The target was an archaeal ferredoxin.

Target sequence: MHEWECTGFFTPEIDLDKLKKKGKILVIECPQRIPCDVCREVCPTNAIIMEKISDVPTLNEEKCVLCLKCVENCPGLAIFLLGVEGEKGYMVVPYEFLPIPKEGDEVKVLDRKGKEVGRGIVKEVRMGDTPLVKVEFSPDILKEARGFKT

Starting binder: AVLEQAIAKARELLEENPKRLRTIRIRVGDAQIKVPYLPRSRSVVLRIRNPQAGEDVLLFVTPEGELVEVVRQLDPDRGRPVLVRRVRRRLTAA

Folding the sequences together gives this model.
């Protein structure tokens, strides 16, 4: 029995060399044992691959245009953007709690289990049905950063 | 009662509106049910948020009658909802 089947957490290893070369990557952390294809359905370039509705989604990075529609629409909040800018790391994550943070706010950066792994600064907030929040942090926590709290 | 109403609405949506053009929002007491626009999906996804109870429920319903319920506790201190249970069952025709 995989750990995620008991806890609901699935945290695959991040390839930092790929991230550094590409500047930003889409991370899909859905272990998929449910009949859900939302991410595949909202993808405008058919970059998300699922043979059957319960398959684990995978990404064709050549087709992905990083539009973040899958991030915004995933009902499980399992998809996010991870990137580097200059000497900083950042993430773009969905955030469904209130109050919605504002640009400039200092936040606590959390791993997938909710443990604080560092501090970050909110750089951008895109409002919508599910707000997307860009948080900048030290590149030392790129492998761990998965969310934040205020 | 909220779960049963959400399932009934999902069945109605699968039969009535195969080309759904927008997210449908339904209010049942203090709970909000969202049905996202997924015109080509073979399943219906319902998100049921009850902030008064601190719950966030996802329902996945297929045309074959499979139902998966994912119940999560809202926990802003963890920055995400926390899994409480996941239940699979077959919807009965009755």
């Amino acid at each position: 029995m995989h750990e995620w089947e008991c806890t609901g957490f699935f945290t695959p290893e991040i390839d930092l060399d790929k991230l550094k070369k590409k500047g930003k990557i889409l991370v899909i952390e859905c272990p998929q044992r449910i009949p859900c294809d939302v991410c595949r359905e909202v993808c405008p370039t058919n970059a998300i691959i699922m043979e059957k509705i319960s398959d684990v989604p995978t990404l064709n990075e050549e087709k992905c245009v990083l539009c973040l529609k899958c991030v915004e629409n995933c009902p499980g909040l399992a998809i996010f953007l991870l990137g580097v800018e200059g000497e900083k790391g950042y993430m773009v994550v969905p955030y469904e709690f209130l109050p919605i943070p504002k640009e400039g706010d200092e936040v606590k950066v959390l791993d997938r289990k909710g443990k604080e792994v560092g501090r970050g600064i909110v750089k951008e907030v895109r409002m919508g049905d599910t707000p997307l929040v860009k948080v900048e942090f030290s590149p030392d926590i790129l492998k761990e950063a998965r969310g934040f709290k205020t | 009662a909220v779960l049963e109403q959400a399932i009934a609405k999902a069945r109605e949506l699968l039969e009535e509106n195969p080309k759904r053009l927008r997210t449908i929002r339904i209010r049942v007491g203090d709970a909000q049910i969202k049905v996202p626009y997924l015109p080509r999906s073979r399943s219906v996804v319902l998100r049921i948020r009850n902030p008064q109870a601190g719950e966030d429920v996802l329902l996945f319903v297929t045309p074959e009658g499979e139902l998966v319920e994912v119940v999560r506790q809202l926990d802003p201190d963890r920055g995400r909802p926390v899994l409480v249970r996941r239940v699979r069952r077959r919807l009965t025709a009755a």

All structures and binding effects here came from computed models of the complex and their scores, not from experiments.

The first design had histidine in place of Asp75 and isoleucine in place of Pro81, and it ranked worse than the starting binder. In the original loop, Pro81 rested against the target's Leu77, while Asp75 only grazed its Phe97. The variant could not be placed reliably on the target. Losing the proline may have loosened the loop, but the two substitutions could not be separated.

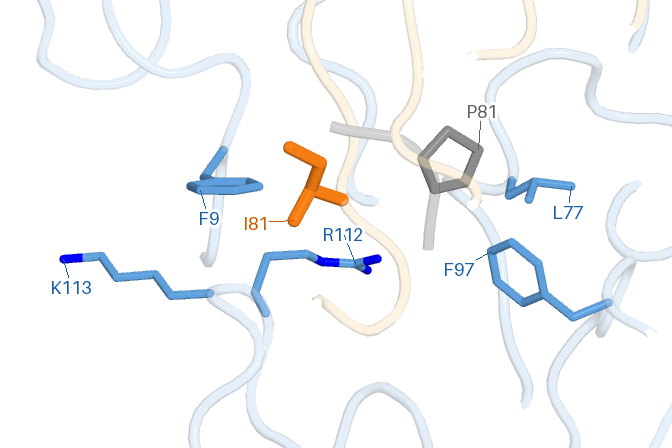
Isoleucine in place of Pro81, overlaid on the earlier pose near target Leu77 and Phe97, with the old side chain gray, the new one orange and target residues blue. Throughout, dashed lines are the polar contacts of just the one model drawn; the discussion ignores those that don't recur across predictions.

With tyrosine in place of Arg42 and leucine in place of Arg47, computed binding went down sharply. Both positions lay on the third strand, where Arg42 had made little contact but Arg47 had touched the target's Pro75 and formed a salt bridge with its Glu96. No trustworthy pose emerged. Leucine cannot pair with a carboxylate, so the missing charge was a plausible cause.

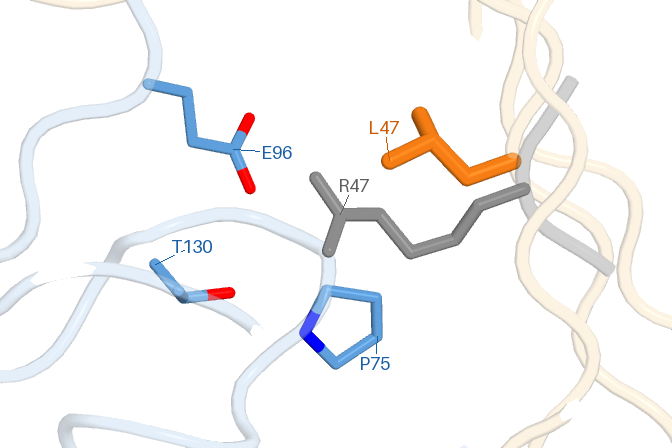
Leucine in place of Arg47, with target Pro75, Glu96 and Thr130.

A design with arginine in place of Lys34 and lysine in place of Arg47 scored above the starting binder and became the current lead. Lys47 kept the contacts with target Pro75 and Glu96 and added a hydrogen bond to the Pro75 backbone. Arg34, on the second strand, only brushed the target's Asp129 and Thr130. The new hydrogen bond offered the more obvious explanation, though both substitutions may have contributed.

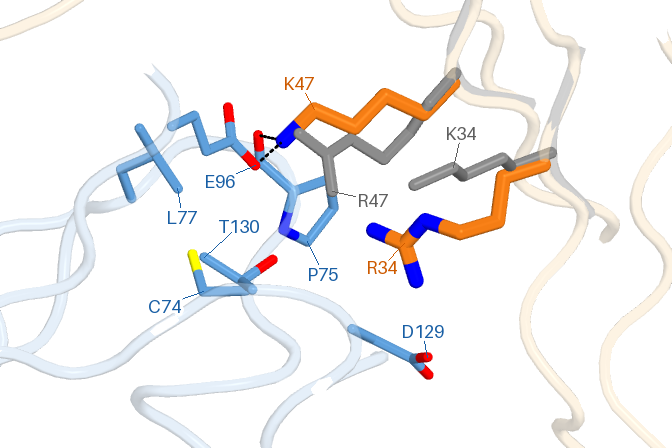
Lysine in place of Arg47 and arginine in place of Lys34, with target Pro75, Glu96, Asp129 and Thr130.

Asparagine in place of Ser41, together with alanine in place of Arg80, was expected to hurt binding. Ser41 had hydrogen-bonded to target Asp37, whereas asparagine leaned on target Ile53. Arg80 had sat near the like charge of the target's Arg112, but it also lay against that residue and Leu77 and bonded to the Leu77 backbone. Alanine gave up these contacts, and the binder's Leu38 also left target Val38. Any relief of repulsion apparently failed to cover the losses.

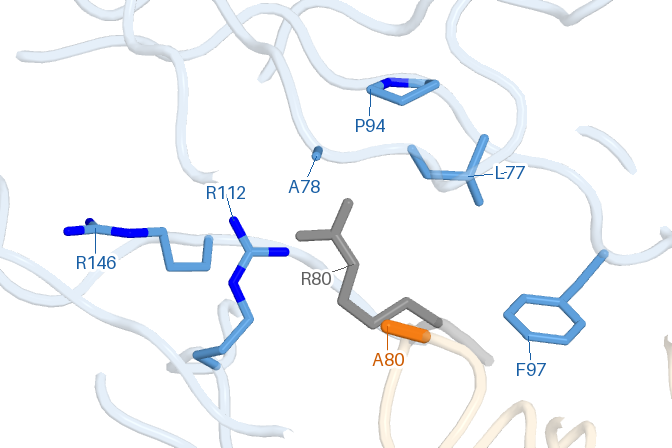
Alanine in place of Arg80, with target Leu77, Phe97 and Arg112.

Serine in place of Gln32 and glutamine in place of Arg72 gave a design that was inferior by the score. Binder position 32 had no consistent contact either way. Arg72, on the fifth strand, had donated a hydrogen bond to the backbone of target Pro75, which the shorter glutamine hardly reached. The binder's Leu38 also lost touch with target Glu41, and new contacts from binder Pro81 and Val82 did not appear to compensate.

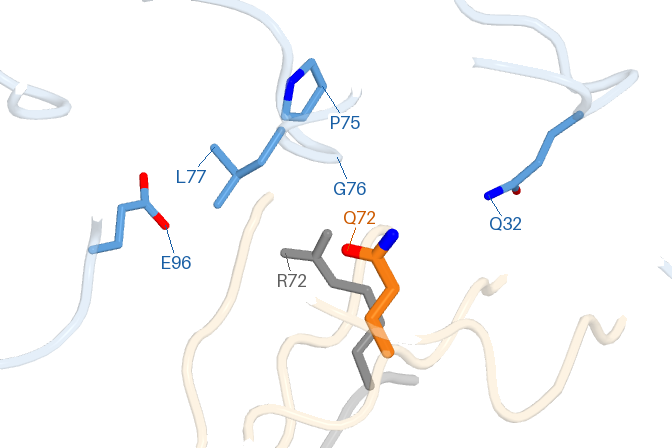
Glutamine in place of Arg72, with target Pro75, Gly76 and Leu77.

The next design carried proline in place of Ser43 and glutamate in place of Arg80, and it scored far below the current lead. Glutamate might have complemented the target's Arg112, but the models gave no dependable arrangement in which to check. Ser43 had made only a faint contact with target Ile53. It sat in the third strand, however, where a proline would remove a backbone hydrogen-bond donor and could distort the sheet.

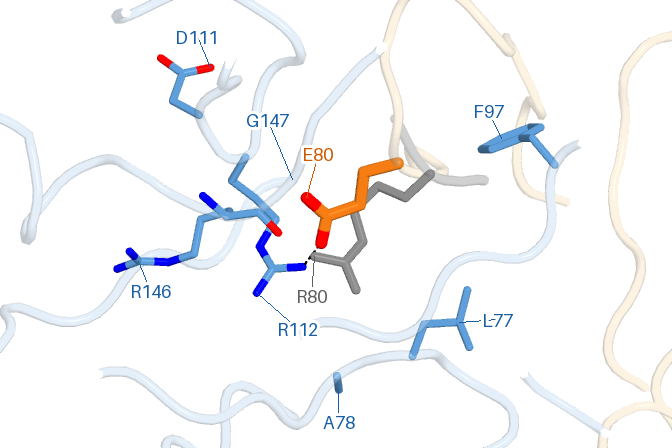
Glutamate in place of Arg80, with target Leu77, Arg112 and Arg146.

Phenylalanine in place of Lys47 and glutamine in place of Phe60 ranked far worse, leaving the binding mode uncertain. An aromatic ring could supply neither Lys47's salt bridge to target Glu96 nor its hydrogen bond to Pro75. Phe60, on the fourth strand, had covered the target's Ile34, Pro35 and Cys36, a nonpolar patch poorly suited to glutamine. Either mismatch could have been enough.

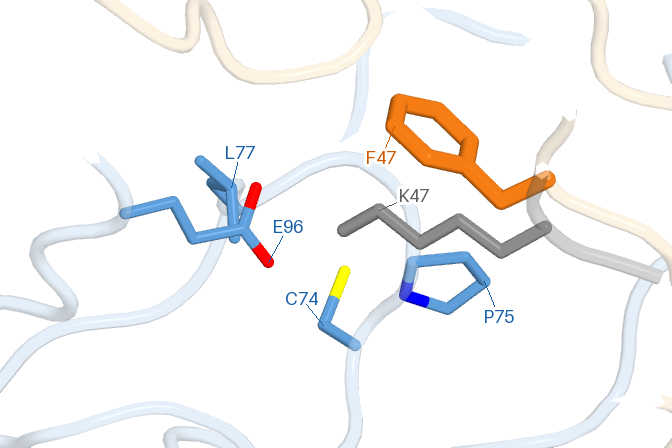
Phenylalanine in place of Lys47, overlaid on the earlier pose beside target Pro75 and Glu96.

Computed binding went down with aspartate in place of Ala31 and alanine in place of Asp77. Neither residue at binder position 31 engaged the target consistently. Asp77 had been a marginal loop contact, and Ala77 made a backbone hydrogen bond to target Lys149. The binder's Arg34 gained a salt bridge to target Asp129, while its Arg72 lost the bond to target Pro75. These mixed changes did not clearly explain the drop.

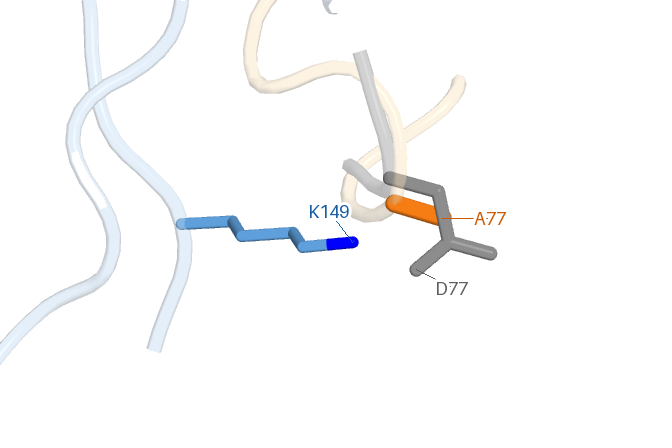
Alanine in place of Asp77, with target Lys149.

Methionine in place of Leu58, combined with leucine in place of Asp77, was far inferior by the score. On the fourth strand, Met58 kept leucine's contact with target Pro75 and extended to Gly76, while the binder's new Leu77 bonded through its backbone to target Arg112. Elsewhere, binder Arg72 and Arg88 lost their hydrogen bonds to the backbones of target Pro75 and Arg33. The new contacts may have come at the price of a poorer overall seating.

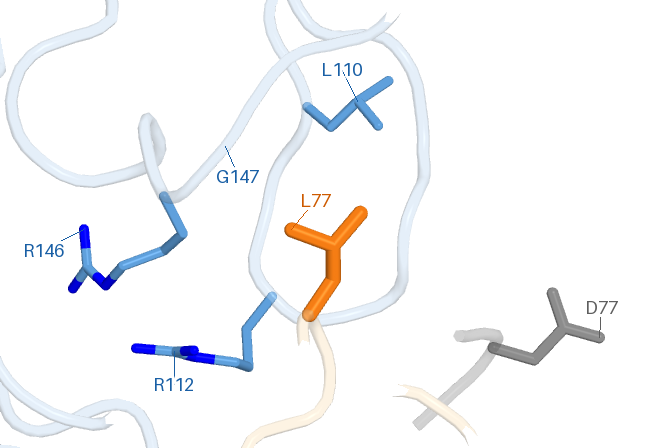
Leucine in place of Asp77, with the old binder overlaid on the new pose near target Leu110 and Arg112.

A design with glutamine in place of Glu66 and leucine in place of Val68 was expected to hurt binding badly. On the fifth strand, Glu66 had scarcely met target Pro35, but Val68 had fitted against both Ile34 and Pro35. The variant's position could not be predicted with confidence. Valine favors strands and is more compact than leucine, so even this conservative swap may have spoiled a close fit.

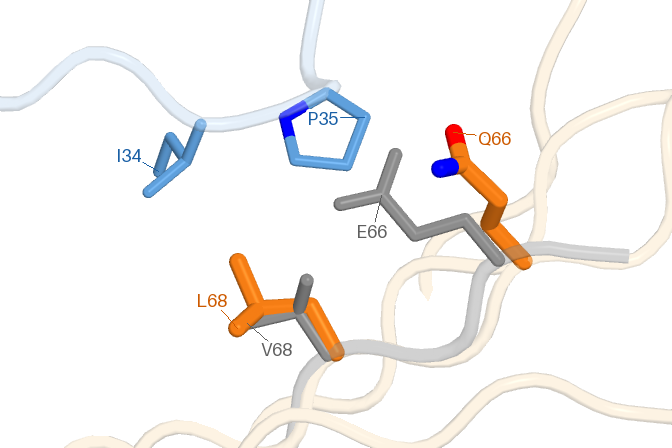
Leucine in place of Val68 and glutamine in place of Glu66, with target Ile34 and Pro35.

With lysine in place of Pro76 and glutamine in place of Gly79, the design scored below the current lead. Lys76 stayed against target Phe97, as proline had. Gln79 went well beyond glycine's light contacts, bonding to the backbone of target Pro94 and lying against Tyr95 and Phe97. The contacts therefore did not account for the outcome, though the loop may have relied on proline and glycine for its shape.

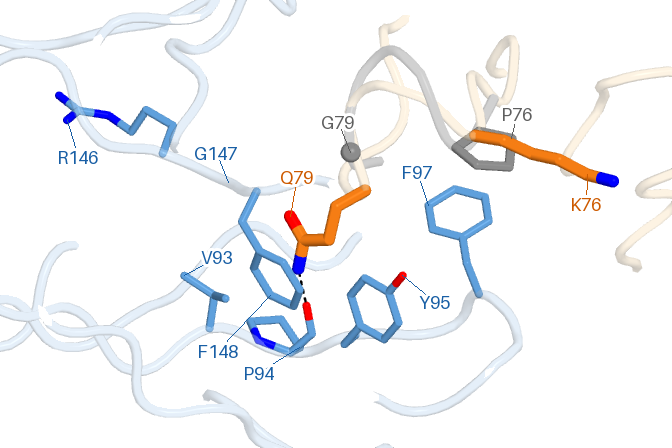
Glutamine in place of Gly79 and lysine in place of Pro76, with target Pro94, Tyr95 and Phe97.

Leucine in place of Pro36 and lysine in place of Arg49 ranked far better, and this design became the current lead. Pro36 had offered no lasting contact, whereas leucine settled against target Val38 and restored a backbone NH to the second strand. Lys49 kept the salt bridge to target Glu96 but gave up arginine's other contacts with it. The binder's Arg34 also gained a salt bridge to target Asp129. A more regular strand with added nonpolar contact was a reasonable explanation, though neither substitution was tested alone.

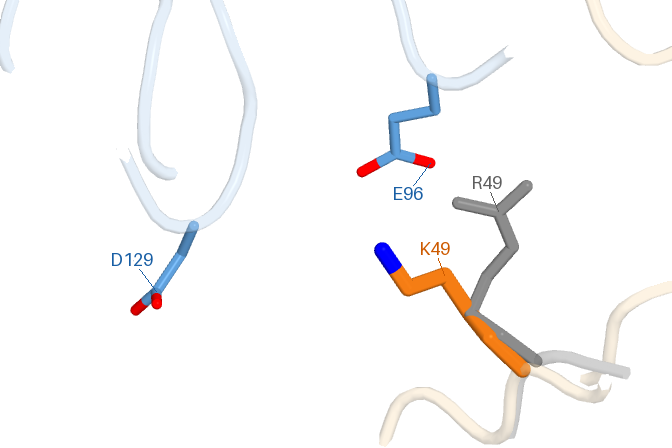
Lysine in place of Arg49, with target Glu96 and Asp129.

Asparagine in place of both Asp56 and Leu58 sent computed binding down. Asn56 exchanged an unfavorable charge pairing with target Glu96 for a hydrogen bond, and Asn58 bonded to the backbone of target Pro75 while still touching that residue. However, the binder's Lys47 and Arg72 both lost their own bonds to that backbone. Despite further new contacts nearby, the rearranged network seemed to be a poorer trade.

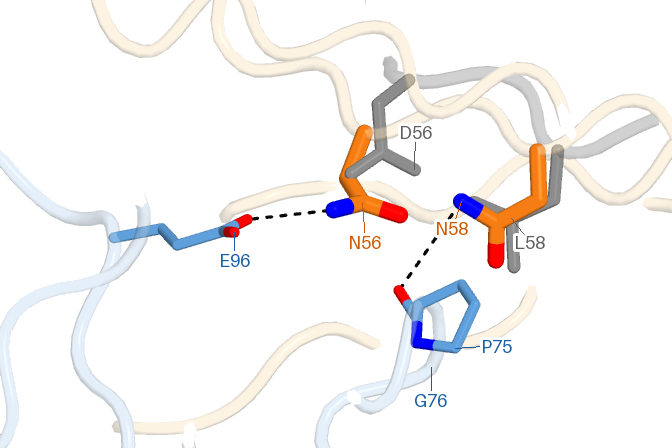
Asparagine in place of Leu58 and of Asp56, with target Pro75, Gly76 and Glu96.

Phenylalanine in place of Thr62 and histidine in place of Leu83 scored far below the current lead. Phe62 touched target Pro35, as threonine had. On the sixth strand, Leu83 had lain against target Trp4, while histidine met Gln32 and Ile34 instead. Binder Arg34, Leu38 and Arg40 also lost contacts with target Asn73, Asp37 and Glu41, respectively, suggesting that the added bulk or polarity had shifted the binder.

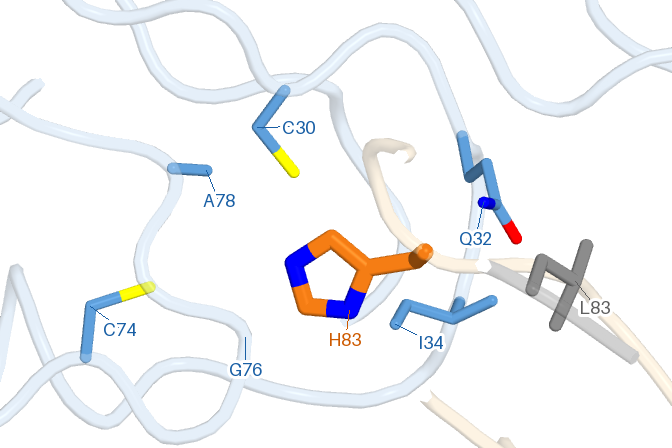
Histidine in place of Leu83, with the old binder overlaid on the new pose near target Gln32 and Ile34.

Asparagine in place of Leu58 with alanine in place of Asp77 ranked about level with the current lead, which was retained. Asn58 still touched target Pro75, and Ala77 again made a backbone bond to target Lys149. Binder Leu36 and Arg72 lost their contacts with target Val38 and Pro75, while others formed elsewhere, so neither contact looked indispensable. This pair's tolerance hinted that Asn56 and Asp31 had caused the earlier drops, although the backgrounds differed.

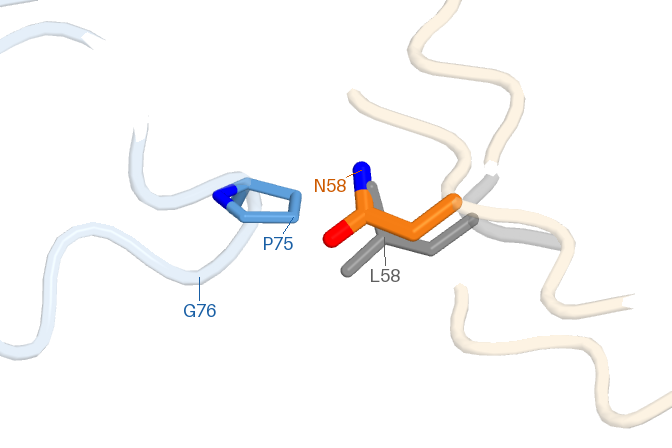
Asparagine in place of Leu58, with target Pro75 and Gly76.

The best design overall carried Arg34, Leu36, Lys47 and Lys49. It ranked far better than the starting binder, and its interface was predicted with confidence.

Final binder: AVLEQAIAKARELLEENPKRLRTIRIRVGDAQIRVLYLPRSRSVVLKIKNPQAGEDVLLFVTPEGELVEVVRQLDPDRGRPVLVRRVRRRLTAA

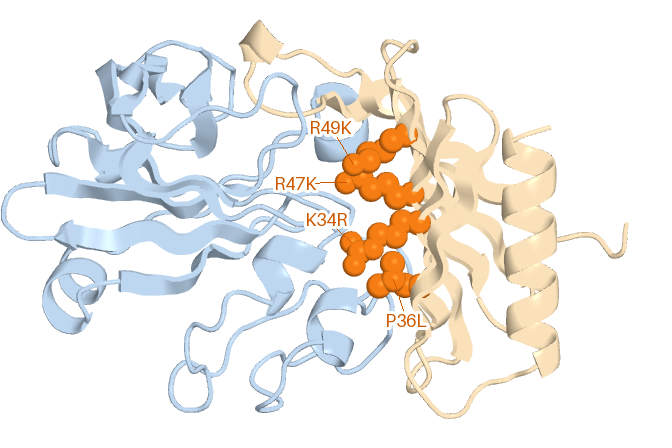
The whole final complex, with the target pale blue, the binder pale orange and the side chains that differ from the start as orange spheres.

The predictions favored a binder that covered the target's nonpolar ridges and met its acidic residues with positive charge. That meant Phe60 and the compact Thr62 and Val68 around target Pro35, Leu36, Leu38 and Val45 around target Val38, and Leu83 against target Trp4. Lysines at binder positions 47 and 49 suited target Glu96, while binder Arg25 and Arg34 paired with target Asp129. The backbone of target Pro75 took hydrogen bonds from binder Lys47 and Arg72, and binder position 58 beside it could accommodate leucine or asparagine.

Because substitutions came in pairs, the things to avoid were less certain. The predictions argued against a hydrophobic residue at binder position 47, a polar one at 60, extra bulk at 62 or 68, and proline within the second or third strand. They also favored keeping Pro76, Gly79 and Pro81 in the binder loop by the target's Phe97 and Leu77. No design that removed the like-charge pairing at binder Asp56 or Arg80 improved predicted binding.